Q: How does a binder grip a patch crowded with carboxylates, which are costly to pull out of water, when there is little greasy surface between them?

A: In general, it can pair the acids with positive charges or hydrogen bond donors and cover what nonpolar surface there is. That is the problem at this site of helices and loops on 5-carboxymethyl-2-hydroxymuconate isomerase from Thiohalophilus. The structures and binding effects discussed here are computed rather than measured, and they may be mistaken.

Q: The binder is a nanobody of 126 residues, with positions counted straight along each chain rather than by an antibody scheme.

The target is: MPHLIIEYSVDCIDEQQAVTMVDAVFDTAKASGLFETRNIKSRAIPISAYRLGVEGRGFVCVRCRIHAGRSSEQKKQLSGEVVRALRELELGVAAITAEVVDMDPASYTRYYVD

The starting binder is: EVQLVESGGGLVQPGGSLRLSCAASGFFIEDRAMYWVRQAPGKGLEWVATILPESGKTYYVDSVKGRFTISRDNAKKSLYLQMNSLRAEDTAVYYCARRNKNRGPRASAAERYQYRGQGTLVTVSS

Predicted structure:
């Protein structure tokens, strides 16, 4: 952990922007001080079929999966900083959202090669 | 009105360095994400580097990471690209640019990087 999972509107966001989003979200998590850098996993998933209630086109949604035990204030700060970092990218989408989802440490397993 | 003027290109040997400059007018460069993009002979427009408005954070295409540094001077209304350890594959016309937020992946790179200058040629050759 953490796993930073970005879902985005593929019709509105090109590959360069997706690469930049992955890096921006990674850097935001690193700067938070909540995680060891080697454990941070950031990725983007293109979404081709979607509908939004808000006027306009396109969205970016980030799910920050982290071990349970952080305070509500720490979680809100993390999601707030993620949205702020993505807004700076000038993505031109109608919605940018982020959430923090607690993971149970007792069921999480990892293995790093080398 | 928005104007961007690139300068600083030239002929350089592999392993050499160049510093590109971009003079901006008609807007404040600190208010917008700013970009360097390049076009190699016979190729399309390729993203090179980004600097963000408020945070000043920077991002690079993988092929230039560790060699190129984007920066800006808000007082001089200027954007820079420091290019070190230049390689033949870096040969291109370099543009500073603003991105059009209303143009997505179906638009051409020229439409997505709508505001750019005339470019400055960098030739890396032994």
């Amino acid at each position: 952990m953490p796993h930073l999972i970005i879902e985005y509107s593929v019709d509105c966001i090109d590959e360069q922007q997706a690469v930049t989003m992955v890096d921006a979200v990674f850097d935001t998590a690193k700067a938070s001080g909540l995680f060891e850098t080697r454990n941070i996993k950031s990725r983007a998933i293109p979404i081709s079929a979607y509908r939004l209630g808000v006027e306009g086109r396109g969205f970016v949604c980030v799910r920050c999966r982290i071990h349970a035990g952080r305070s509500s204030e720490q979680k809100k700060q993390l999601s707030g900083e993620v949205v702020r970092a993505l807004r700076e990218l000038e993505l031109g989408v109608a919605a940018i959202t982020a959430e923090v989802v607690d993971m149970d440490p007792a069921s999480y397993t990892r293995y790093y090669v080398d | 009105e928005v104007q961007l003027v690139e300068s600083g290109g030239g002929l350089v040997q592999p392993g050499g360095s160049l510093r590109l400059s971009c003079a901006a007018s008609g807007f404040f460069i600190e208010d917008r994400a700013m970009y360097w993009v390049r076009q190699a002979p016979g190729k399309g427009l390729e993203w090179v580097a980004t600097i963000l408005p408020e945070s000043g954070k920077t991002y690079y295409v993988d092929s230039v990471k560790g060699r190129f540094t984007i920066s800006r001077d808000n007082a001089k209304k200027s954007l820079y690209l420091q290019m070190n350890s230049l390689r033949a594959e870096d040969t291109a016309v370099y543009y500073c640019a603003r991105r059009n937020k209303n143009r997505g992946p179906r638009a051409s790179a020229a439409e997505r990087y709508q505001y750019r200058g005339q470019g400055t040629l960098v030739t890396v050759s032994s």

How do they meet before any mutation is made in the binder?

A: In CDR1, Arg32 forms a salt bridge with target Glu90. In CDR2, Leu52 rests against target Glu88 and Leu89, while Tyr59 lies on a target helix at Thr20, Asp23 and Ala24. In CDR3, Arg99 and Arg112 pair with target Asp14, and Pro105 covers the target loop from Asp11 to Asp14. The framework adds Trp47 against target Gln16 and Lys65 paired with target Asp23.

Q: Does tyrosine 59 to serine, with glycine 104 to valine, strengthen binding?

A: No, predicted binding gets weaker. The mutant has no reliable placement on the target, so its contacts are unknown. Serine probably cannot cover the helix as the ring does, and valine may crowd target Cys12, which the glycine only grazes.

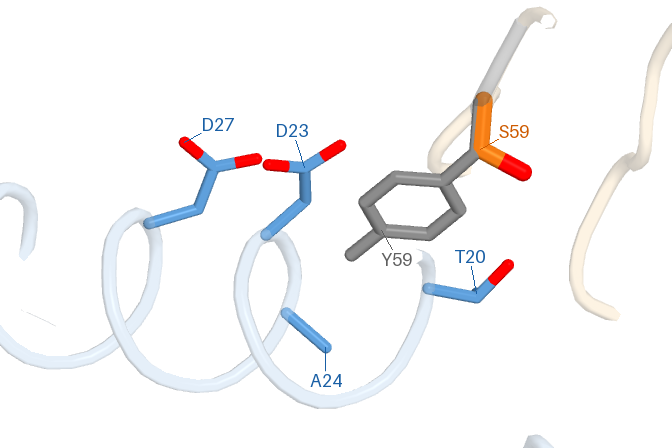
Tyrosine 59 to serine is overlaid on the earlier pose, with the old side chain gray, the new one orange, and target Thr20, Asp23, Ala24 and Asp27 blue. Each close-up shows one of several predicted models, with close polar atoms joined by dashes; the discussion ignores those that don't recur across predictions.

Q: Would you keep or drop the mutant with threonine 50 to arginine and tyrosine 113 to leucine?

A: Drop it; modelled binding suffers. Binder Thr50 brushes target Gln16, and Tyr113 hydrogen bonds to that same residue. No dependable pose emerges, but a long arginine may be hard to fit there.

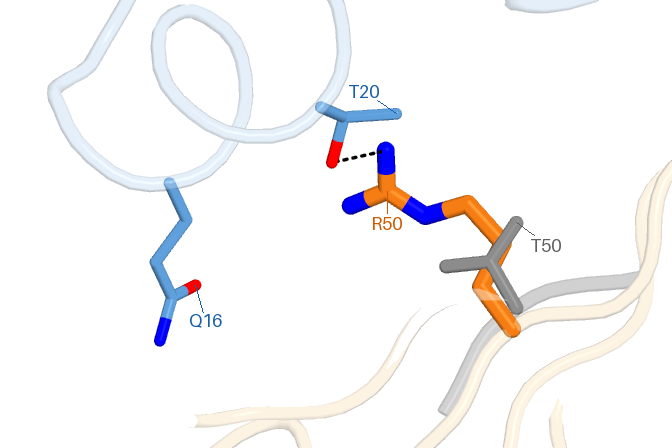
Threonine 50 to arginine is shown near target Gln16 and Thr20.

Q: Suppose arginine 32 to serine and tyrosine 113 to lysine were present. Would this be a poorer binder?

A: Yes, a poorer one is predicted, with an uncertain pose. Serine cannot keep the salt bridge to target Glu90, and lysine replaces the ring beside target Gln16. Either change could be responsible.

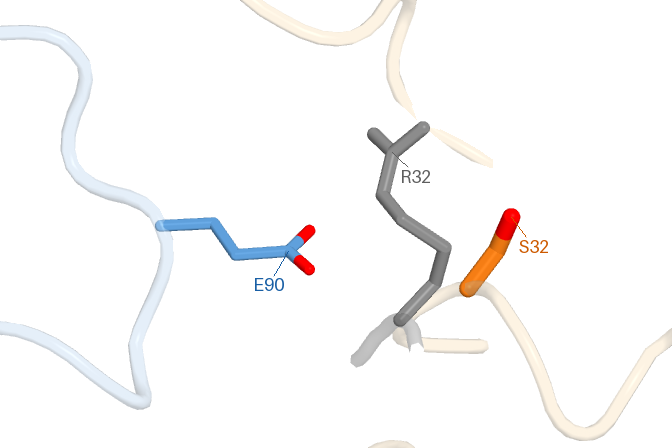
Arginine 32 to serine is shown with target Glu90.

Q: Might aspartate 31 to leucine, with serine 55 to phenylalanine, be expected to bind more poorly?

A: No; predicted binding is similar, and the start remains the best design so far. Binder Ser55 hydrogen bonds to target Glu88 and Asp31 skims target Glu90, whereas neither replacement holds a lasting contact. Binder Arg32 loses its salt bridge and Ala33 its contacts with target Glu90, but Tyr59 gains packing on target Leu89, which may compensate.

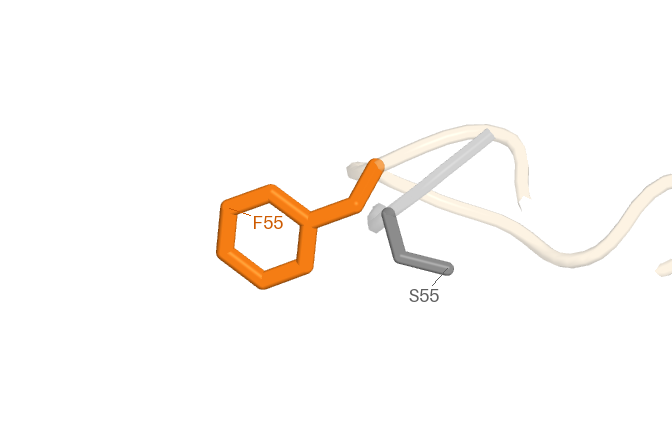
Serine 55 to phenylalanine is shown with the old binder laid onto the new pose and no target residue near enough to draw.

Q: What verdict would you give aspartate 31 to arginine with leucine 52 to phenylalanine?

A: Unfavourable; computed binding goes down. Arginine near target Glu90 looks attractive by charge, but phenylalanine may be too bulky for the leucine's place against target Glu88 and Leu89. Without a trustworthy pose, that is only an inference.

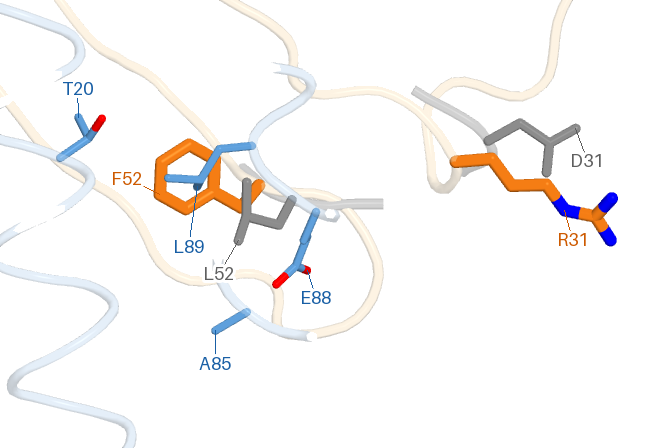
Leucine 52 to phenylalanine and aspartate 31 to arginine appear with target Thr20, Ala85, Glu88 and Leu89.

Q: Does arginine 99 to tyrosine strengthen binding?

A: No, binding is predicted to weaken. The arginine pairs with target Asp14, hydrogen bonds to target Gln16 and Gln17, and leans on the latter. The mutant's placement is unresolved, but a neutral, rigid ring is unlikely to do all those jobs.

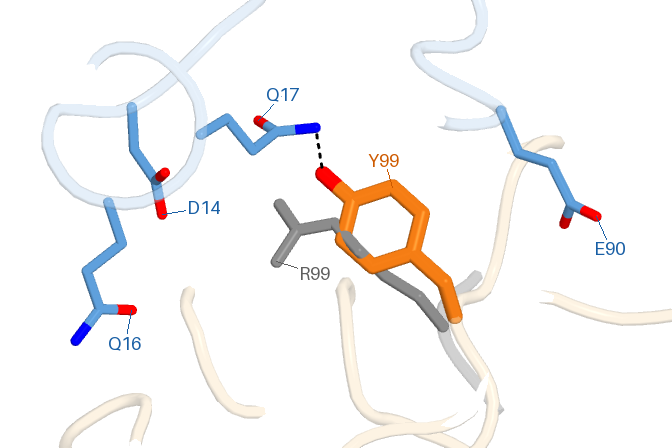
Arginine 99 to tyrosine is shown among target Asp14, Gln16, Gln17 and Glu90.

Q: Would you keep or drop arginine 99 to glycine with lysine 101 to arginine?

A: Drop it; predicted binding suffers, and no clear pose results. Glycine removes the side chain that reaches target Asp14, Gln16 and Gln17. Binder Lys101 has no stable contact to begin with, and arginine there apparently cannot make up the loss.

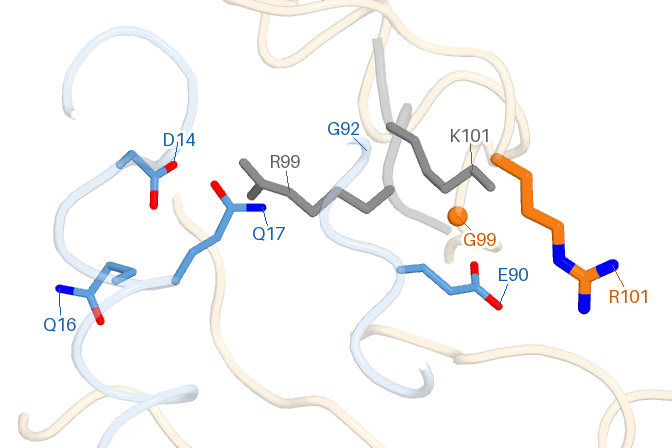
Arginine 99 to glycine and lysine 101 to arginine appear with target Asp14, Gln16, Gln17, Glu90 and Gly92.

Q: Suppose proline 53 to glycine and tyrosine 113 to phenylalanine were present. Would this be a poorer binder?

A: No, a far better one by prediction, and it becomes the best design so far. Glycine gives up the proline's faint contact with target Glu88 and Glu90, and phenylalanine only brushes target Gln16, where tyrosine makes a hydrogen bond. Binder Tyr59 gains packing on target Leu89, while the Arg32 salt bridge and Ala33 packing with target Glu90 disappear. These contacts hardly explain so large a gain. Glycine may let CDR2 settle, or losing the hydroxyl may make the ring easier to bury.

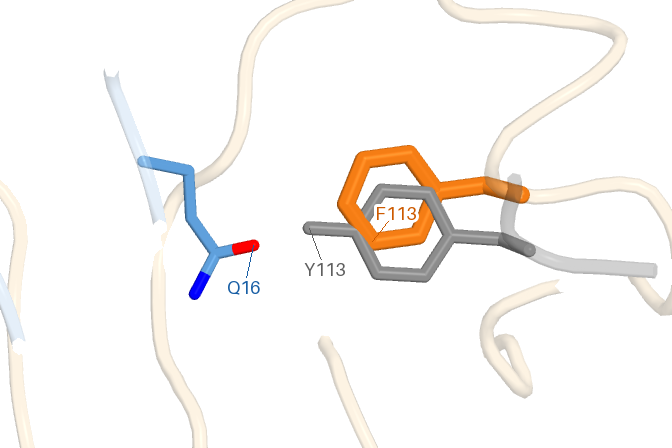
Tyrosine 113 to phenylalanine is shown beside target Gln16.

Q: With those two carried forward, might alanine 33 to lysine be expected to bind more poorly?

A: Yes, poorer binding is expected. Where alanine lightly touches target Glu90, lysine lies against target Leu89 and Glu90 and hydrogen bonds to the leucine's backbone. However, binder Arg99 loses its hydrogen bond to target Gln17, so the local gain may disturb the fit elsewhere.

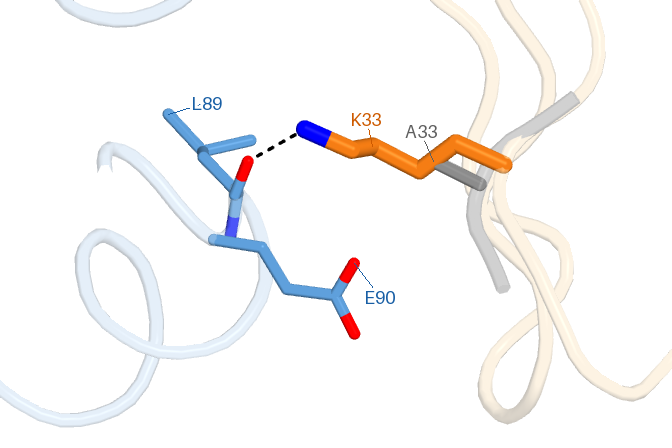
Alanine 33 to lysine is shown with target Leu89 and Glu90.

Q: What verdict would you give tyrosine 35 to phenylalanine?

A: Unfavourable; predicted binding goes down sharply, and the pose becomes uncertain. Binder Tyr35 only grazes target Gln16, which does not explain the drop. Since just a hydroxyl is removed, that group may help hold the binder's own loops in shape.

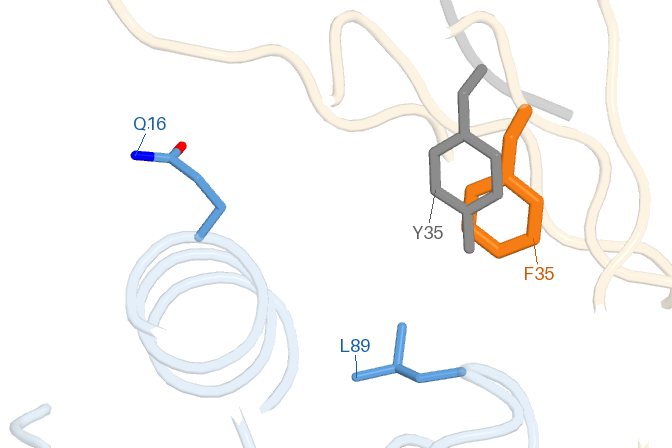
Tyrosine 35 to phenylalanine is shown with target Gln16 and Leu89.

Q: Does aspartate 31 to glutamine, with leucine 52 to isoleucine, strengthen binding?

A: Yes, it strengthens modelled binding, and both mutations join the best design so far. The contacts do not show why: binder residue 31 still skims target Glu90, and residue 52 still rests on target Glu88 and Leu89. Removing a negative charge near an acid may help, as may the stiffer, branched isoleucine.

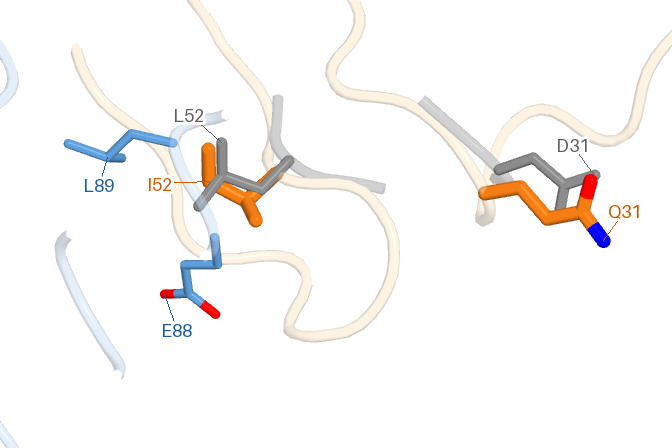
Leucine 52 to isoleucine and aspartate 31 to glutamine appear with target Glu88 and Leu89.

Q: Would you keep or drop alanine 33 to aspartate?

A: Drop it; computed binding suffers badly. In the best design so far, the alanine has a backbone hydrogen bond with target Glu90. The mutant cannot be placed reliably, plausibly because its new carboxylate repels that glutamate.

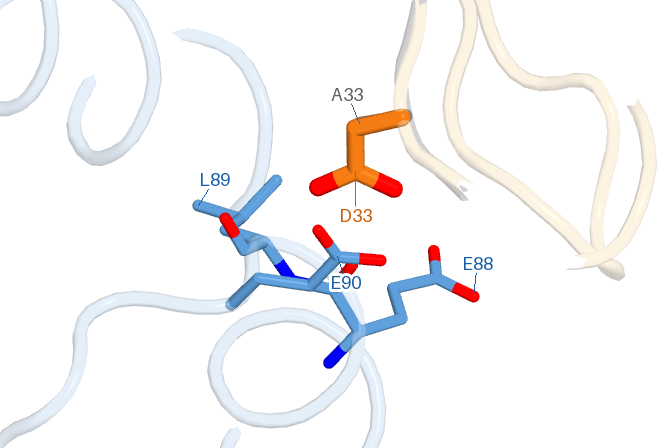
Alanine 33 to aspartate is overlaid on the earlier pose near target Glu88, Leu89 and Glu90.

Q: Suppose tyrosine 59 to arginine were present. Would this be a poorer binder?

A: Yes, a far poorer one is predicted, with no settled pose. The tyrosine spans target Thr20, Asp23, Ala24 and Leu89. Despite the nearby acid, this spot seems to need the ring's fit more than a positive charge.

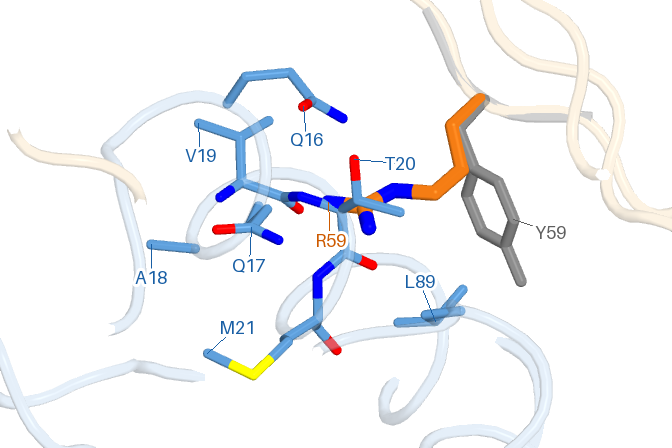
Tyrosine 59 to arginine is overlaid on the earlier pose, with target Gln16 through Met21 and Leu89.

Q: Might tyrosine 59 to phenylalanine, with phenylalanine 113 to aspartate, be expected to bind more poorly?

A: Yes, much poorer binding is expected, and the new contacts are unclear. Binder position 59 keeps a ring for the target helix but loses its hydroxyl, while 113 trades a ring near target Gln16 for an acid. That charge is a plausible culprit on an acidic site, though the hydroxyl may matter too.

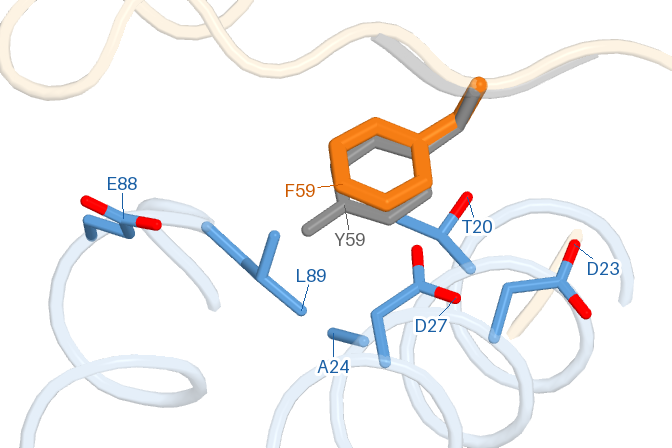
Tyrosine 59 to phenylalanine is overlaid on the earlier pose near target Thr20, Asp23, Ala24 and Leu89.

Q: What verdict would you give tyrosine 59 to histidine with arginine 99 to lysine?

A: Unfavourable; predicted binding falls steeply, leaving no convincing pose. Both changes look mild, but histidine offers the target helix a smaller, more polar ring, and lysine probably cannot reach target Asp14, Gln16 and Gln17 at once as arginine does. Their effects cannot be separated.

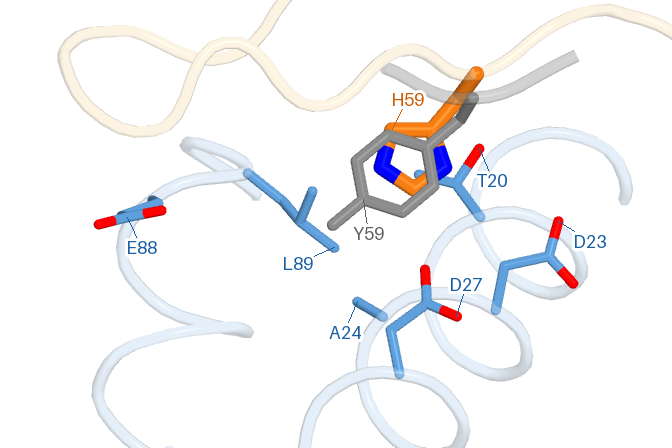
Tyrosine 59 to histidine is shown near target Thr20, Asp23, Ala24 and Leu89.

Q: Does tyrosine 59 to aspartate, with arginine 112 to glutamate, strengthen binding?

A: No, modelled binding gets far weaker. One acid replaces the ring against target Asp23, and another replaces a salt bridge partner of target Asp14. The pose is undetermined, but repulsion is likely at both places.

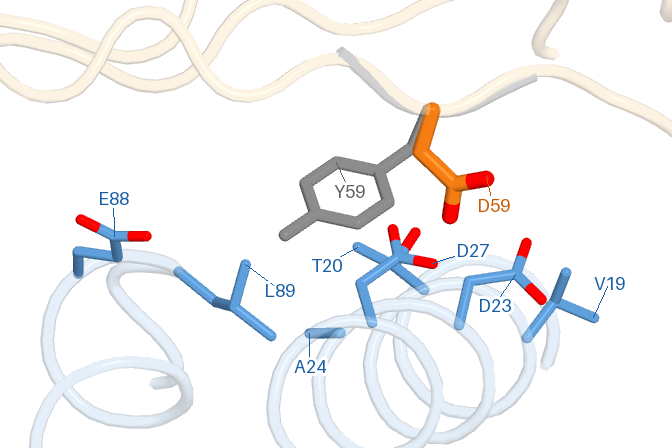
Tyrosine 59 to aspartate is overlaid on the earlier pose near target Thr20, Asp23, Ala24, Asp27 and Leu89.

Q: Would you keep or drop alanine 33 to isoleucine?

A: Keep it; predicted binding improves greatly, making this the best design so far. In place of the alanine's backbone hydrogen bond with target Glu90, isoleucine nestles against target Leu89 and Glu90. Binder Lys101 also gains a salt bridge to that glutamate, and Phe113 now sits against target Gln16. A branched, nonpolar side chain seems to fill a gap and help CDR3 seat.

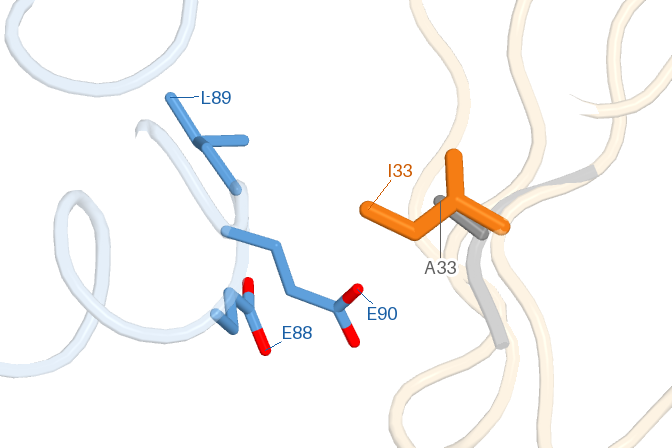
Alanine 33 to isoleucine is shown with target Glu88, Leu89 and Glu90.

Q: Suppose isoleucine 33 to proline and tyrosine 59 to arginine were present. Would this be a poorer binder?

A: Yes, a far poorer one by prediction, with no credible pose. Both original side chains touch target Leu89, and proline may also distort CDR1. Arginine at 59 fares badly on its own in an earlier mutant, so the proline's share is unknown.

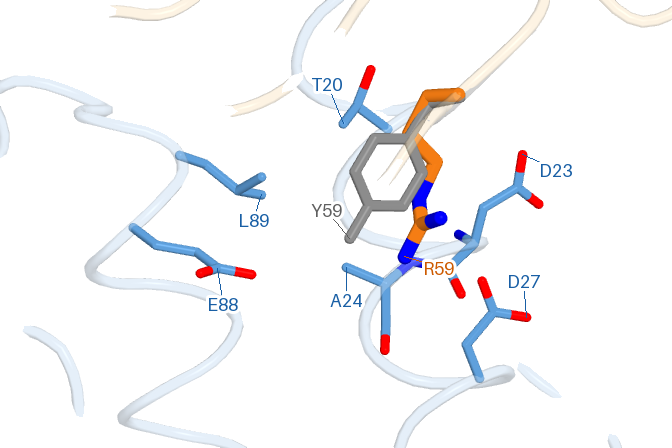
Tyrosine 59 to arginine is overlaid on the earlier pose near target Thr20, Asp23, Ala24 and Leu89.

Q: Which design comes out best overall?

A: It carries aspartate 31 to glutamine, alanine 33 to isoleucine, leucine 52 to isoleucine, proline 53 to glycine and tyrosine 113 to phenylalanine. It is predicted to bind far better than the start, with a confidently modelled interface.

Its sequence is: EVQLVESGGGLVQPGGSLRLSCAASGFFIEQRIMYWVRQAPGKGLEWVATIIGESGKTYYVDSVKGRFTISRDNAKKSLYLQMNSLRAEDTAVYYCARRNKNRGPRASAAERFQYRGQGTLVTVSS

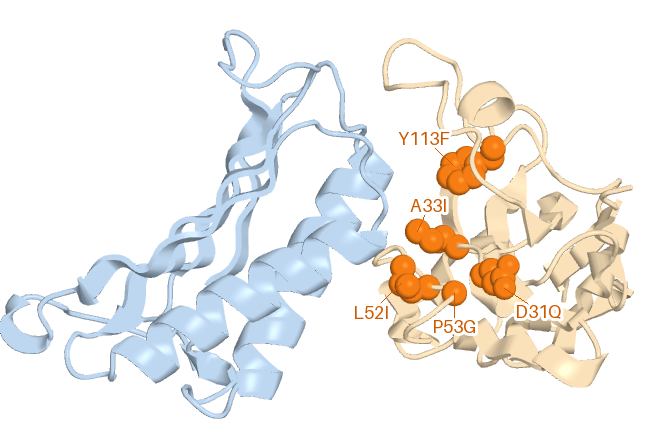
The whole final complex shows the target in pale blue and the binder in pale orange, with side chains that differ from the start as orange spheres.

Q: What does this target want from a binder?

A: The predictions favour uncharged side chains for packing: Ile33 against target Leu89 and Glu90, Tyr59 across the target helix and Leu89, and Trp47 and Phe113 at target Gln16. Positive charges meet the acids, with Arg99 and Arg112 at target Asp14, Lys65 at target Asp23, Lys57 at target Glu88 and Lys101 at target Glu90. Single mutations give the clearest support to binder Ile33, Tyr35, Tyr59 and Arg99, while Gly53 with Phe113, and Gln31 with Ile52, are supported only as pairs.

The predictions disfavour either charge at binder position 33, removing the Tyr35 hydroxyl, and every mutant that replaces Tyr59 or Arg99 or adds an acid. Even on this acidic surface, they favour a well-fitting uncharged side chain over an extra positive charge at binder positions 33 and 59.